Fitting a helical minibinder to a DUF1810 protein

A surface that mixes greasy side chains with charges of both signs sets a binder two tasks: it must cover the nonpolar patches, and it must suit each charge without repelling its neighbor. That was the problem at this largely helical site on a DUF1810 domain-containing protein from Bacteroidales. All structures and effects on binding were computed, not measured, and reflect how a structure prediction model judged each interface.

Target sequence: MNNIGTNNMILTKYKEYVTKYNLKRFVNAHRNVYASALKEIQAGKKQSHWMWYIFPQLHGLGHSSNSNYYGIIDRDKAIMFLHHPVLGKKLWEITMAMLAIDEKSADEILGGINALKFRSSMTLFNAVFPDNIFAEALHKFYDGKKMSAHWRC

Starting binder: MNLEELVEKYSKILKRYDKVHDKVMETGSEEAKKELMKIFFQGRKVMAKIYDEMERLKKEGLLNQ

In silico complex, binder last:
């Protein structure tokens, strides 16, 4: 029995562990759209389509197939998104970019439907990482009001 | 620490995170919120090590792309 076959079986088991925490669909989407999303927010106005990938929401809150496909299923997945070395940094960075915009509402920056998606996303991440940047975004843009359909809190 | 050990450590951190998170939601305690932040950043460090180990294994041909 050679070590290559044994190593492949062990690594398949490790990949199953990692698949539980895998956010590959978001990493792939970020590779394509994050730079545009950040540039548009820094300029004060969303122009292209990226909302589901950049500001994730709790699964089951939306009414479209995209909101379901990119929905965050549970608390552990939301925490894993924040812990991810790329996704967590990018969410922090673009949320800071939103907070840096003065004298505009979320509706003016994102459009009406997307402002609801942003509120939902900030509610999701504030629920798992409270009293920090996501709470500040809820305070600034929504007077601290949260989406009512978050986890039992 | 190998990938299996890192993933197990991360799983234990998530269980502790959930326990302290429930206490924060129940009580609003500032001490519990500080503990939650400590656990959060412990988890972030372990997750970074998991992804570093995955990259090392991929570069060495020991993990599929």
């Amino acid at each position: 029995m050679n070590n290559i076959g044994t190593n492949n079986m062990i690594l398949t088991k490790y990949k199953e562990y990692v698949t539980k925490y895998n956010l590959k669909r978001f990493v792939n989407a970020h590779r394509n759209v994050y730079a545009s999303a950040l540039k548009e927010i820094q300029a004060g106005k969303k122009q292209s389509h990226w909302m589901w990938y950049i500001f994730p929401q709790l699964h089951g809150l939306g009414h479209s197939s995209n909101s379901n496909y990119y929905g965050i299923i549970d608390r552990d997945k939301a925490i894993m998104f924040l812990h991810h070395p790329v996704l967590g940094k990018k969410l922090w960075e673009i949320t800071m970019a939103m907070l840096a915009i003065d004298e505009k509402s979320a509706d003016e920056i994102l459009g009406g439907i997307n402002a609801l998606k942003f509120r939902s996303s900030m509610t999701l991440f504030n629920a798992v990482f409270p009293d920090n940047i996501f709470a500040e975004a809820l305070h600034k843009f929504y007077d601290g009001k949260k989406m009512s359909a978050h986890w039992r809190c | 620490m190998n990938l299996e050990e890192l993933v197990e450590k991360y799983s234990k951190i998530l269980k502790r995170y959930d326990k302290v998170h429930d206490k924060v939601m129940e009580t609003g305690s500032e001490e519990a919120k500080k503990e939650l932040m400590k656990i959060f950043f412990q988890g972030r460090k372990v997750m970074a090590k998991i992804y570093d180990e995955m990259e090392r294994l991929k570069k060495e041909g020991l993990l599929n792309q």

The 65-residue binder laid two helices against the site. The first ran past the target's Tyr17, Ile79 and Arg75, and the second past its Phe129, His83 and Pro85. Each variant was made from, and compared with, the best design so far, called the incumbent.

The first variant, E8D, ranked about the same as the start and was not kept. Neither glutamate nor the shorter aspartate made lasting contact with the target from this spot on helix 1.

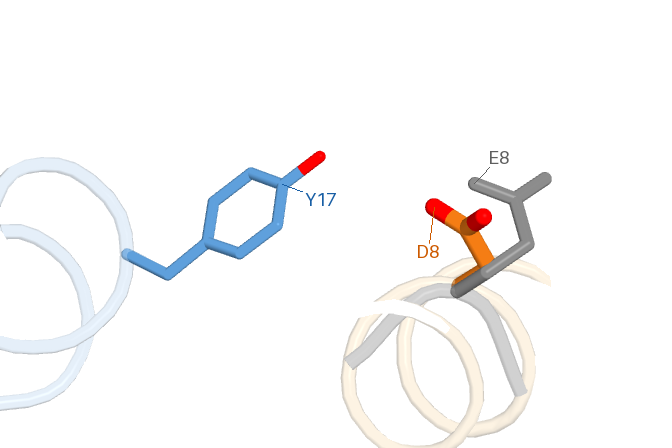
E8D near the target's Tyr17, with the old side chain in gray, the new one in orange and target residues in blue. Each close-up shows one of several predicted models, with close polar atoms joined by dashes; the text follows the consensus of the predictions, so the two can differ.

With Y17F and D18R together on helix 1, the modelled interface improved greatly. The binder's Asp18 had paired with the target's Arg75 but sat near its negative Asp76. Arginine reversed this, forming a salt bridge with Asp76 and lying against Arg75 despite their shared charge. The binder's Phe17 still touched the target's Ile79 but lacked tyrosine's hydrogen bond to the Val128 backbone. Either mutation could have driven the gain, and both entered the new incumbent.

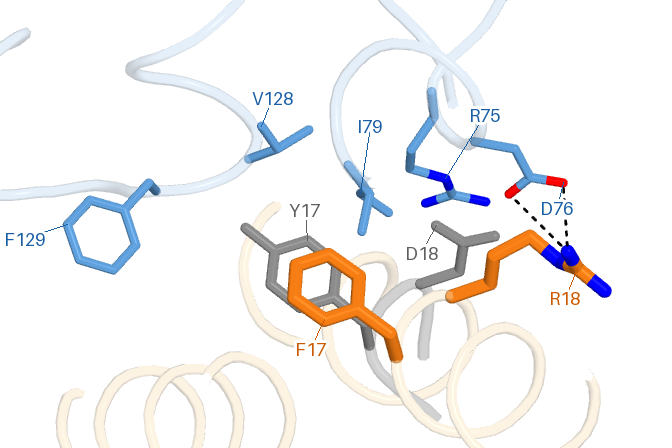
Y17F and D18R with the target's Arg75, Asp76, Ile79 and Val128.

On this background, E8D left predicted binding essentially unchanged and was set aside. Aspartate formed a salt bridge to the target's Lys13 that glutamate had lacked, while the binder's Leu63 lost touch with the target's Leu11.

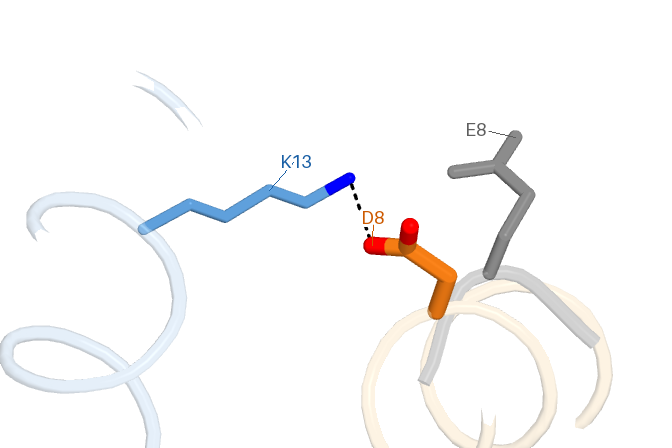
E8D beside the target's Lys13.

L36Q, on helix 2, ranked far worse. Leucine had rested on the target's Pro130, whereas glutamine met its Phe129. The binder shifted, and its His21 and Asp22 lost their hold on the target's Arg75. A nonpolar contact with the proline ring may have helped keep the whole binder in register.

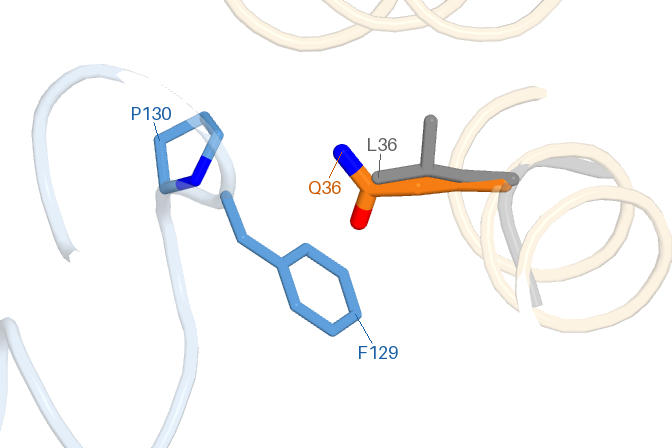
L36Q with the target's Phe129 and Pro130, the old binder overlaid on the new pose.

F17Q was predicted to diminish binding sharply. Glutamine preserved the contact with the target's Ile79 and added a hydrogen bond to its His83, but this apparently could not replace a broad, nonpolar ring against isoleucine.

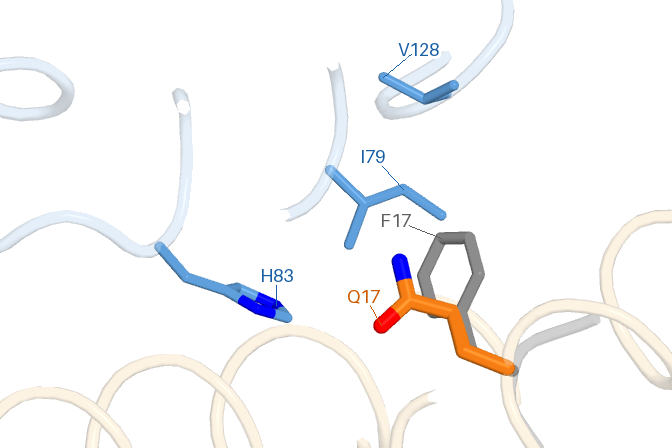
F17Q among the target's Ile79, His83 and Val128.

The modelled interface deteriorated badly with D22W and M25W on helix 1. The binder's Asp22 had formed a salt bridge with the target's Arg75, and its Met25 had grazed the target's Ala127. Neither tryptophan found a stable partner, so the pair gave up a charge interaction without adding packing.

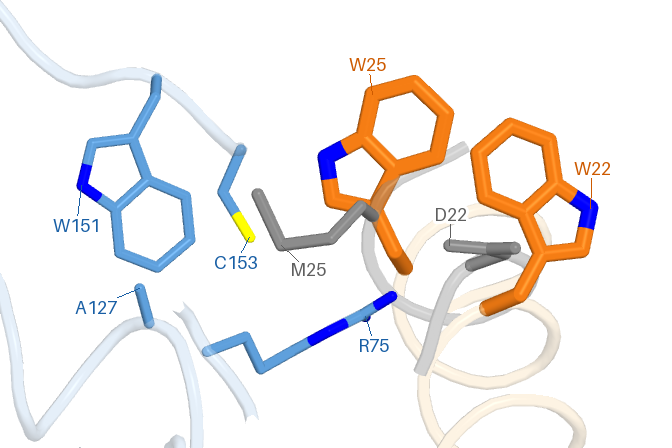
D22W and M25W with the target's Arg75, Ala127 and Trp151.

G43A, on helix 2, ranked much worse. Glycine had only brushed the target's His83, and alanine pressed against it. Other contacts rearranged, with the binder's Arg18 leaving the target's Arg75, suggesting that even a methyl group here disturbed how the helices sat.

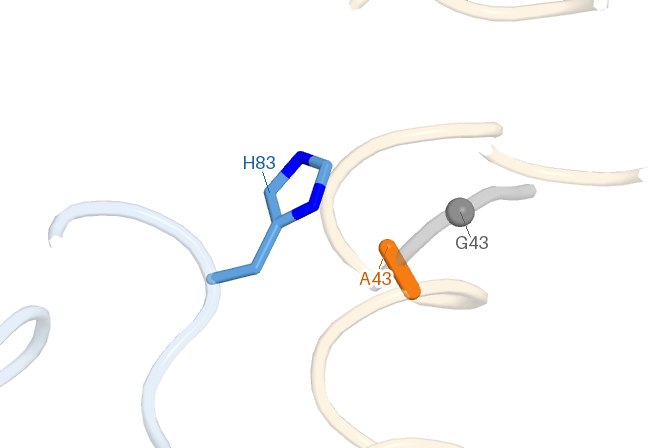
G43A next to the target's His83.

Combining F17M and R18M lowered predicted binding steeply. The methionines still reached the target's Ile79, Arg75 and Asp76, but the aromatic ring and the salt bridge to Asp76 were gone. Either loss could have been responsible.

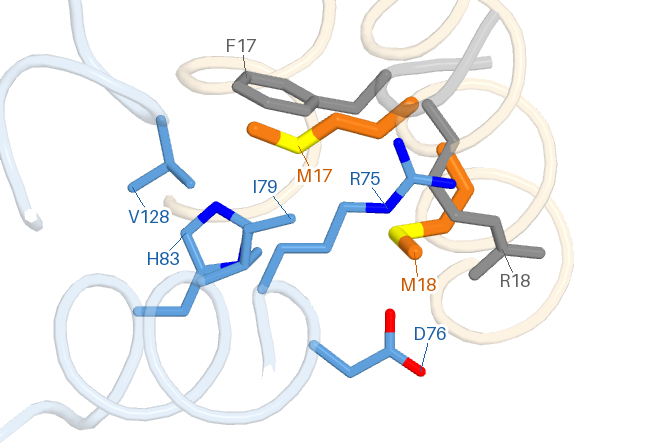
F17M and R18M with the target's Arg75, Asp76 and Ile79.

M54S, late in helix 2, was predicted to boost binding, and the variant became the incumbent. Serine touched the target's Tyr14, as methionine had. The difference lay elsewhere: the binder's Glu4 gained contact with the target's Leu11 and hydrogen bonds to the backbone of its Thr12 and Lys13. The smaller side chain may have let this stretch of the target settle against helix 1.

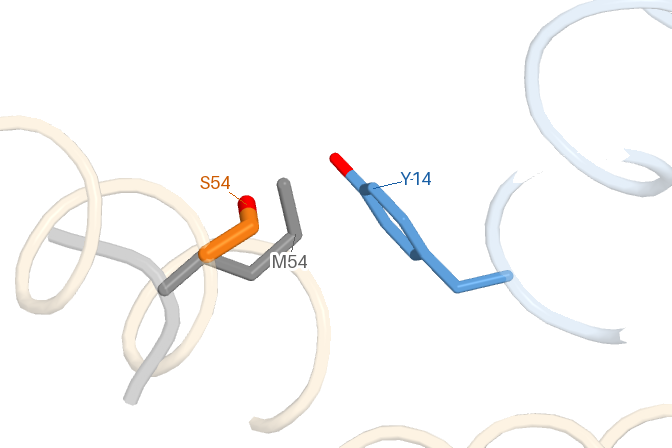
M54S beside the target's Tyr14.

A variant carrying L14I and R18Y on helix 1 ranked worse. Leucine had spanned the target's Asp76, Ile79 and Met80, while isoleucine, which branches nearer the backbone, reached only Ile79. Tyrosine replaced the salt bridge to Asp76 with hydrogen bonds, and the binder's His21 and Asp22 lost their polar links to the target's Arg75. The new bonds apparently did not cover these losses.

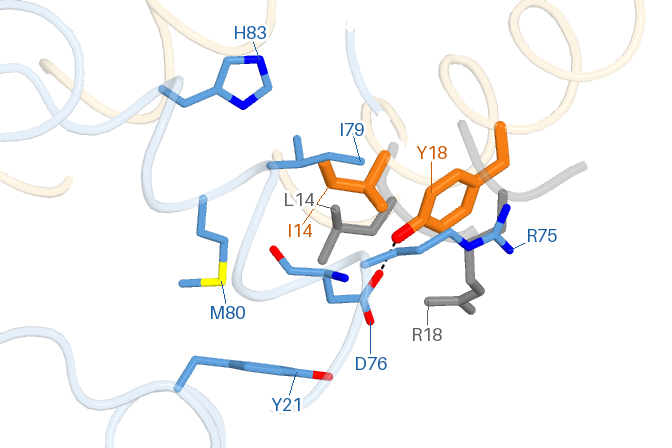
L14I and R18Y with the target's Arg75, Asp76, Ile79 and Met80.

Pairing E4W on helix 1 with L62A in the tail made the modelled interface deteriorate. Tryptophan touched the target's Ile10 and Lys13 but lacked glutamate's hydrogen bonds to the backbone from Thr12 to Tyr14, bonds that a carboxylate is well suited to accept. Alanine gave up leucine's contact with the target's Asn2, so the blame may have been shared.

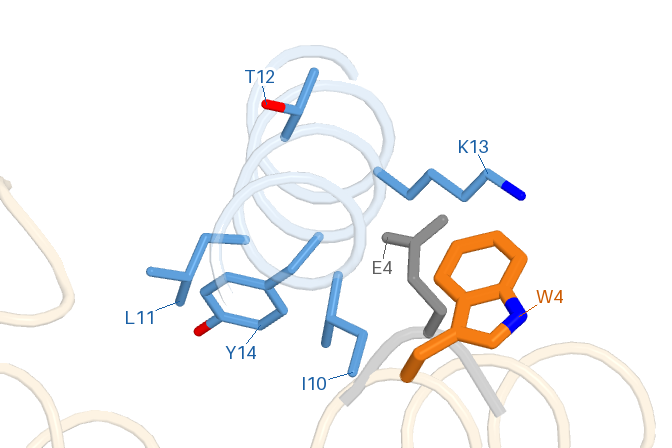
E4W along the target's stretch from Ile10 to Tyr14.

E8D with M47S made no appreciable difference to the ranking, and the incumbent stayed. Aspartate retained the salt bridge that glutamate now made with the target's Lys13. On helix 2, serine exchanged methionine's broad contact with the target's Tyr17, Met80 and His83 through Pro85 for contact with His83 alone, including a backbone hydrogen bond that perhaps compensated.

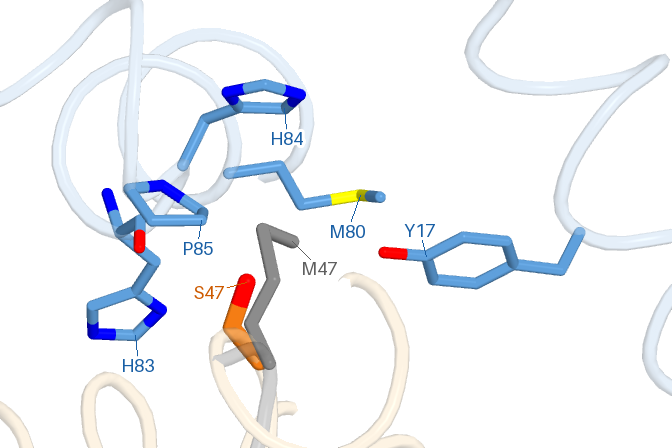
M47S with the target's Tyr17, Met80, His83 and Pro85.

Alone, E8D again ranked level with the incumbent and was not adopted. Both acids paired with the target's Lys13, so side-chain length seemed to matter little.

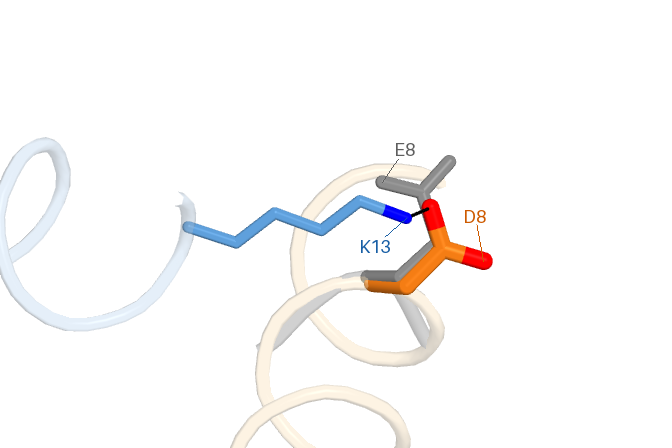
E8D and the target's Lys13.

D22L and K33N together were predicted to diminish binding. Leucine abandoned the salt bridge to the target's Arg75. On helix 2, asparagine only skimmed the target's Pro130 and Asp131, where lysine had paired with Asp131. Each helix thus lost a charge partner, and the costs could not be separated.

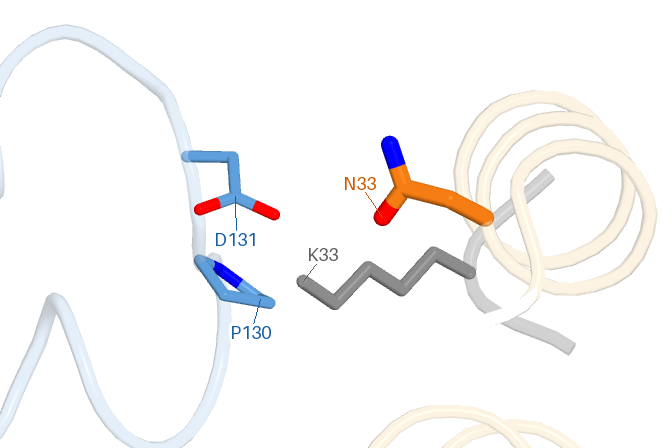
K33N near the target's Pro130 and Asp131.

Y10L on helix 1 plus A48L on helix 2 ranked worse. The binder's Tyr10 had touched the target's Tyr17, Met80 and His83 and hydrogen bonded to that histidine, while leucine kept only the Tyr17 contact. The binder's Leu48 met the target's Pro85 more fully than alanine had, leaving the lost tyrosine as the likelier cause.

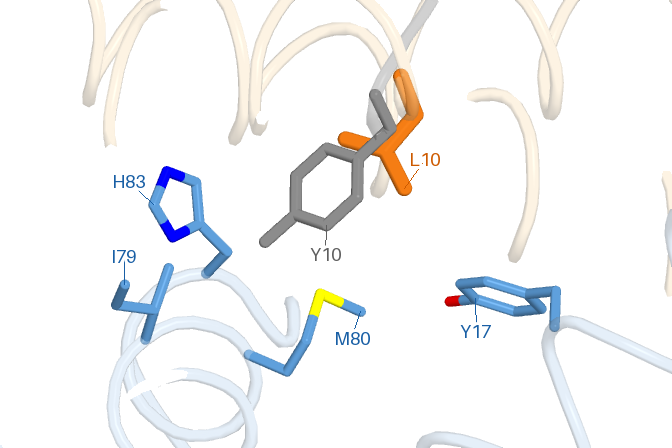
Y10L with the target's Tyr17, Met80 and His83.

The modelled interface held steady with M37E on helix 2, which was not carried forward. Glutamate lay against the target's Phe129 as methionine had, perhaps using the nonpolar stem of its side chain.

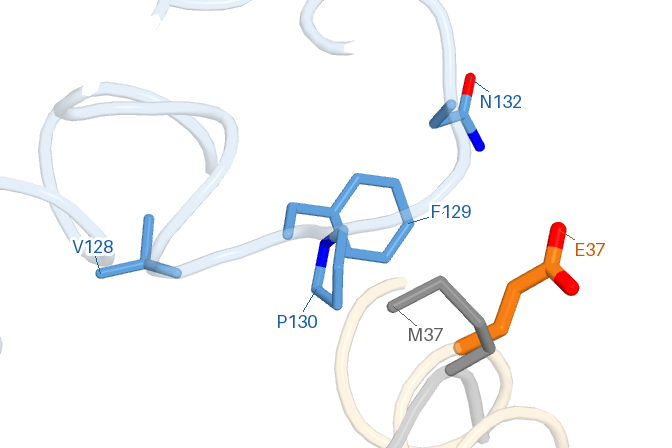
M37E beside the target's Phe129 and Pro130.

H21E with G43T ranked far worse, and the binder could not be placed reliably, so no new contacts could explain the result. The binder's His21 had hydrogen bonded to the target's Arg75 and the backbone of its Ala127. Threonine added bulk where alanine had already fared poorly, but either mutation might have been at fault.

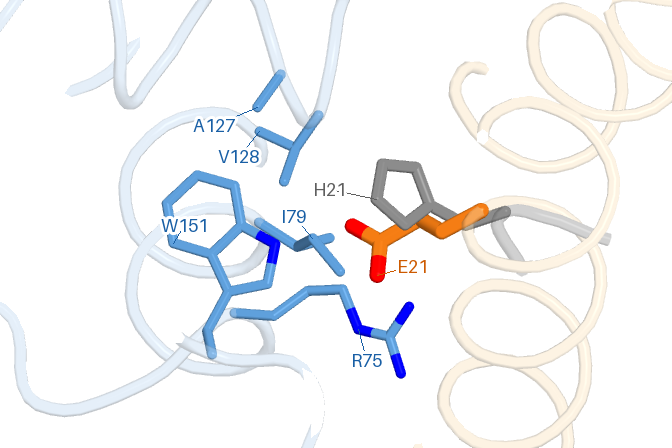
H21E, overlaid on the earlier design's pose, with the target's Arg75, Ala127 and Val128.

Predicted binding diminished with V7Y and L14A on helix 1. Valine had touched the target's Lys13, Tyr14 and Tyr17, whereas the larger tyrosine met Tyr14 and Val18, and the binder's Glu4 lost part of its grip nearby. Alanine lost all of leucine's packing around the target's Ile79, another plausible cost.

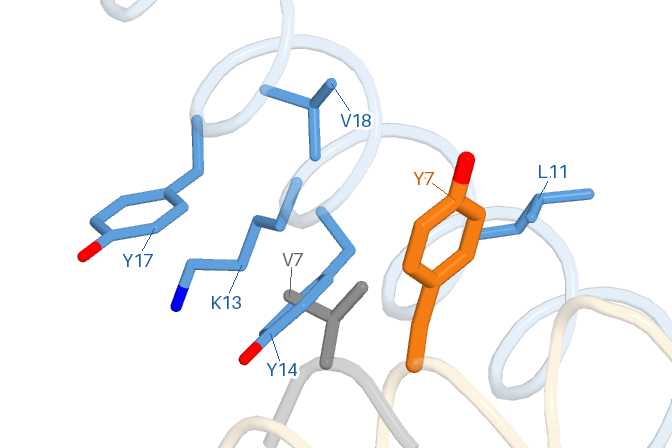
V7Y among the target's Lys13, Tyr14, Tyr17 and Val18.

L3G with M47F ranked about even and was not retained. Glycine, early in helix 1, gave up leucine's contact with the target's Tyr14, and neighboring contacts reshuffled. Phenylalanine covered most of methionine's patch, including the target's Met80 and His83 through Pro85, which may be why it was tolerated.

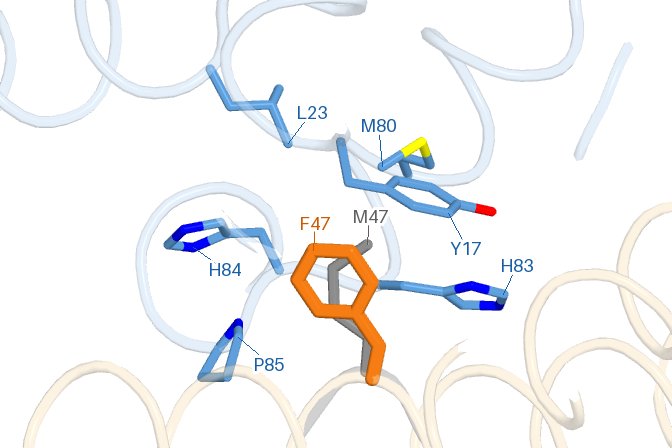
M47F with the target's Met80, His83, His84 and Pro85.

The best design overall carried Y17F, D18R and M54S. It ranked far better than the start, and its interface was predicted with confidence.

Final binder: MNLEELVEKYSKILKRFRKVHDKVMETGSEEAKKELMKIFFQGRKVMAKIYDESERLKKEGLLNQ

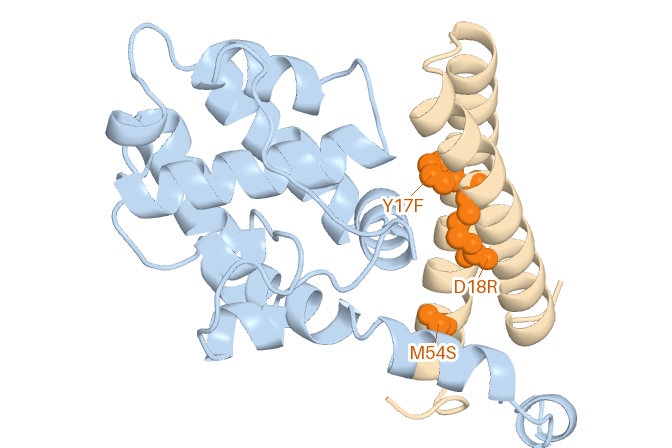
The final complex, with the target in pale blue, the binder in pale orange and the Y17F, D18R and M54S side chains as orange spheres.

For this target, the predictions favored a closely fitted, largely nonpolar center. Single mutations gave the clearest guidance: phenylalanine over glutamine at binder position 17 against the target's Ile79, leucine over glutamine at 36 against its Pro130, glycine at 43 beside its His83, and serine over methionine at 54 near its Tyr14. The binder's Phe40 also lay in this center but was never varied.

Paired mutations pointed, less certainly, to the binder's Tyr10 and Leu14 for packing and to matched polar groups around them. These were Arg18 for the target's Asp76, His21 and Asp22 for its Arg75, Lys33 for its Asp131, and Glu4 for its backbone near Lys13. Binder positions 3, 8, 37 and 47 tolerated the changes tried. The predictions argued against adding bulk at 43, putting a polar amide at 17 or 36, and trading these salt bridges and backbone hydrogen bonds for large hydrophobic side chains.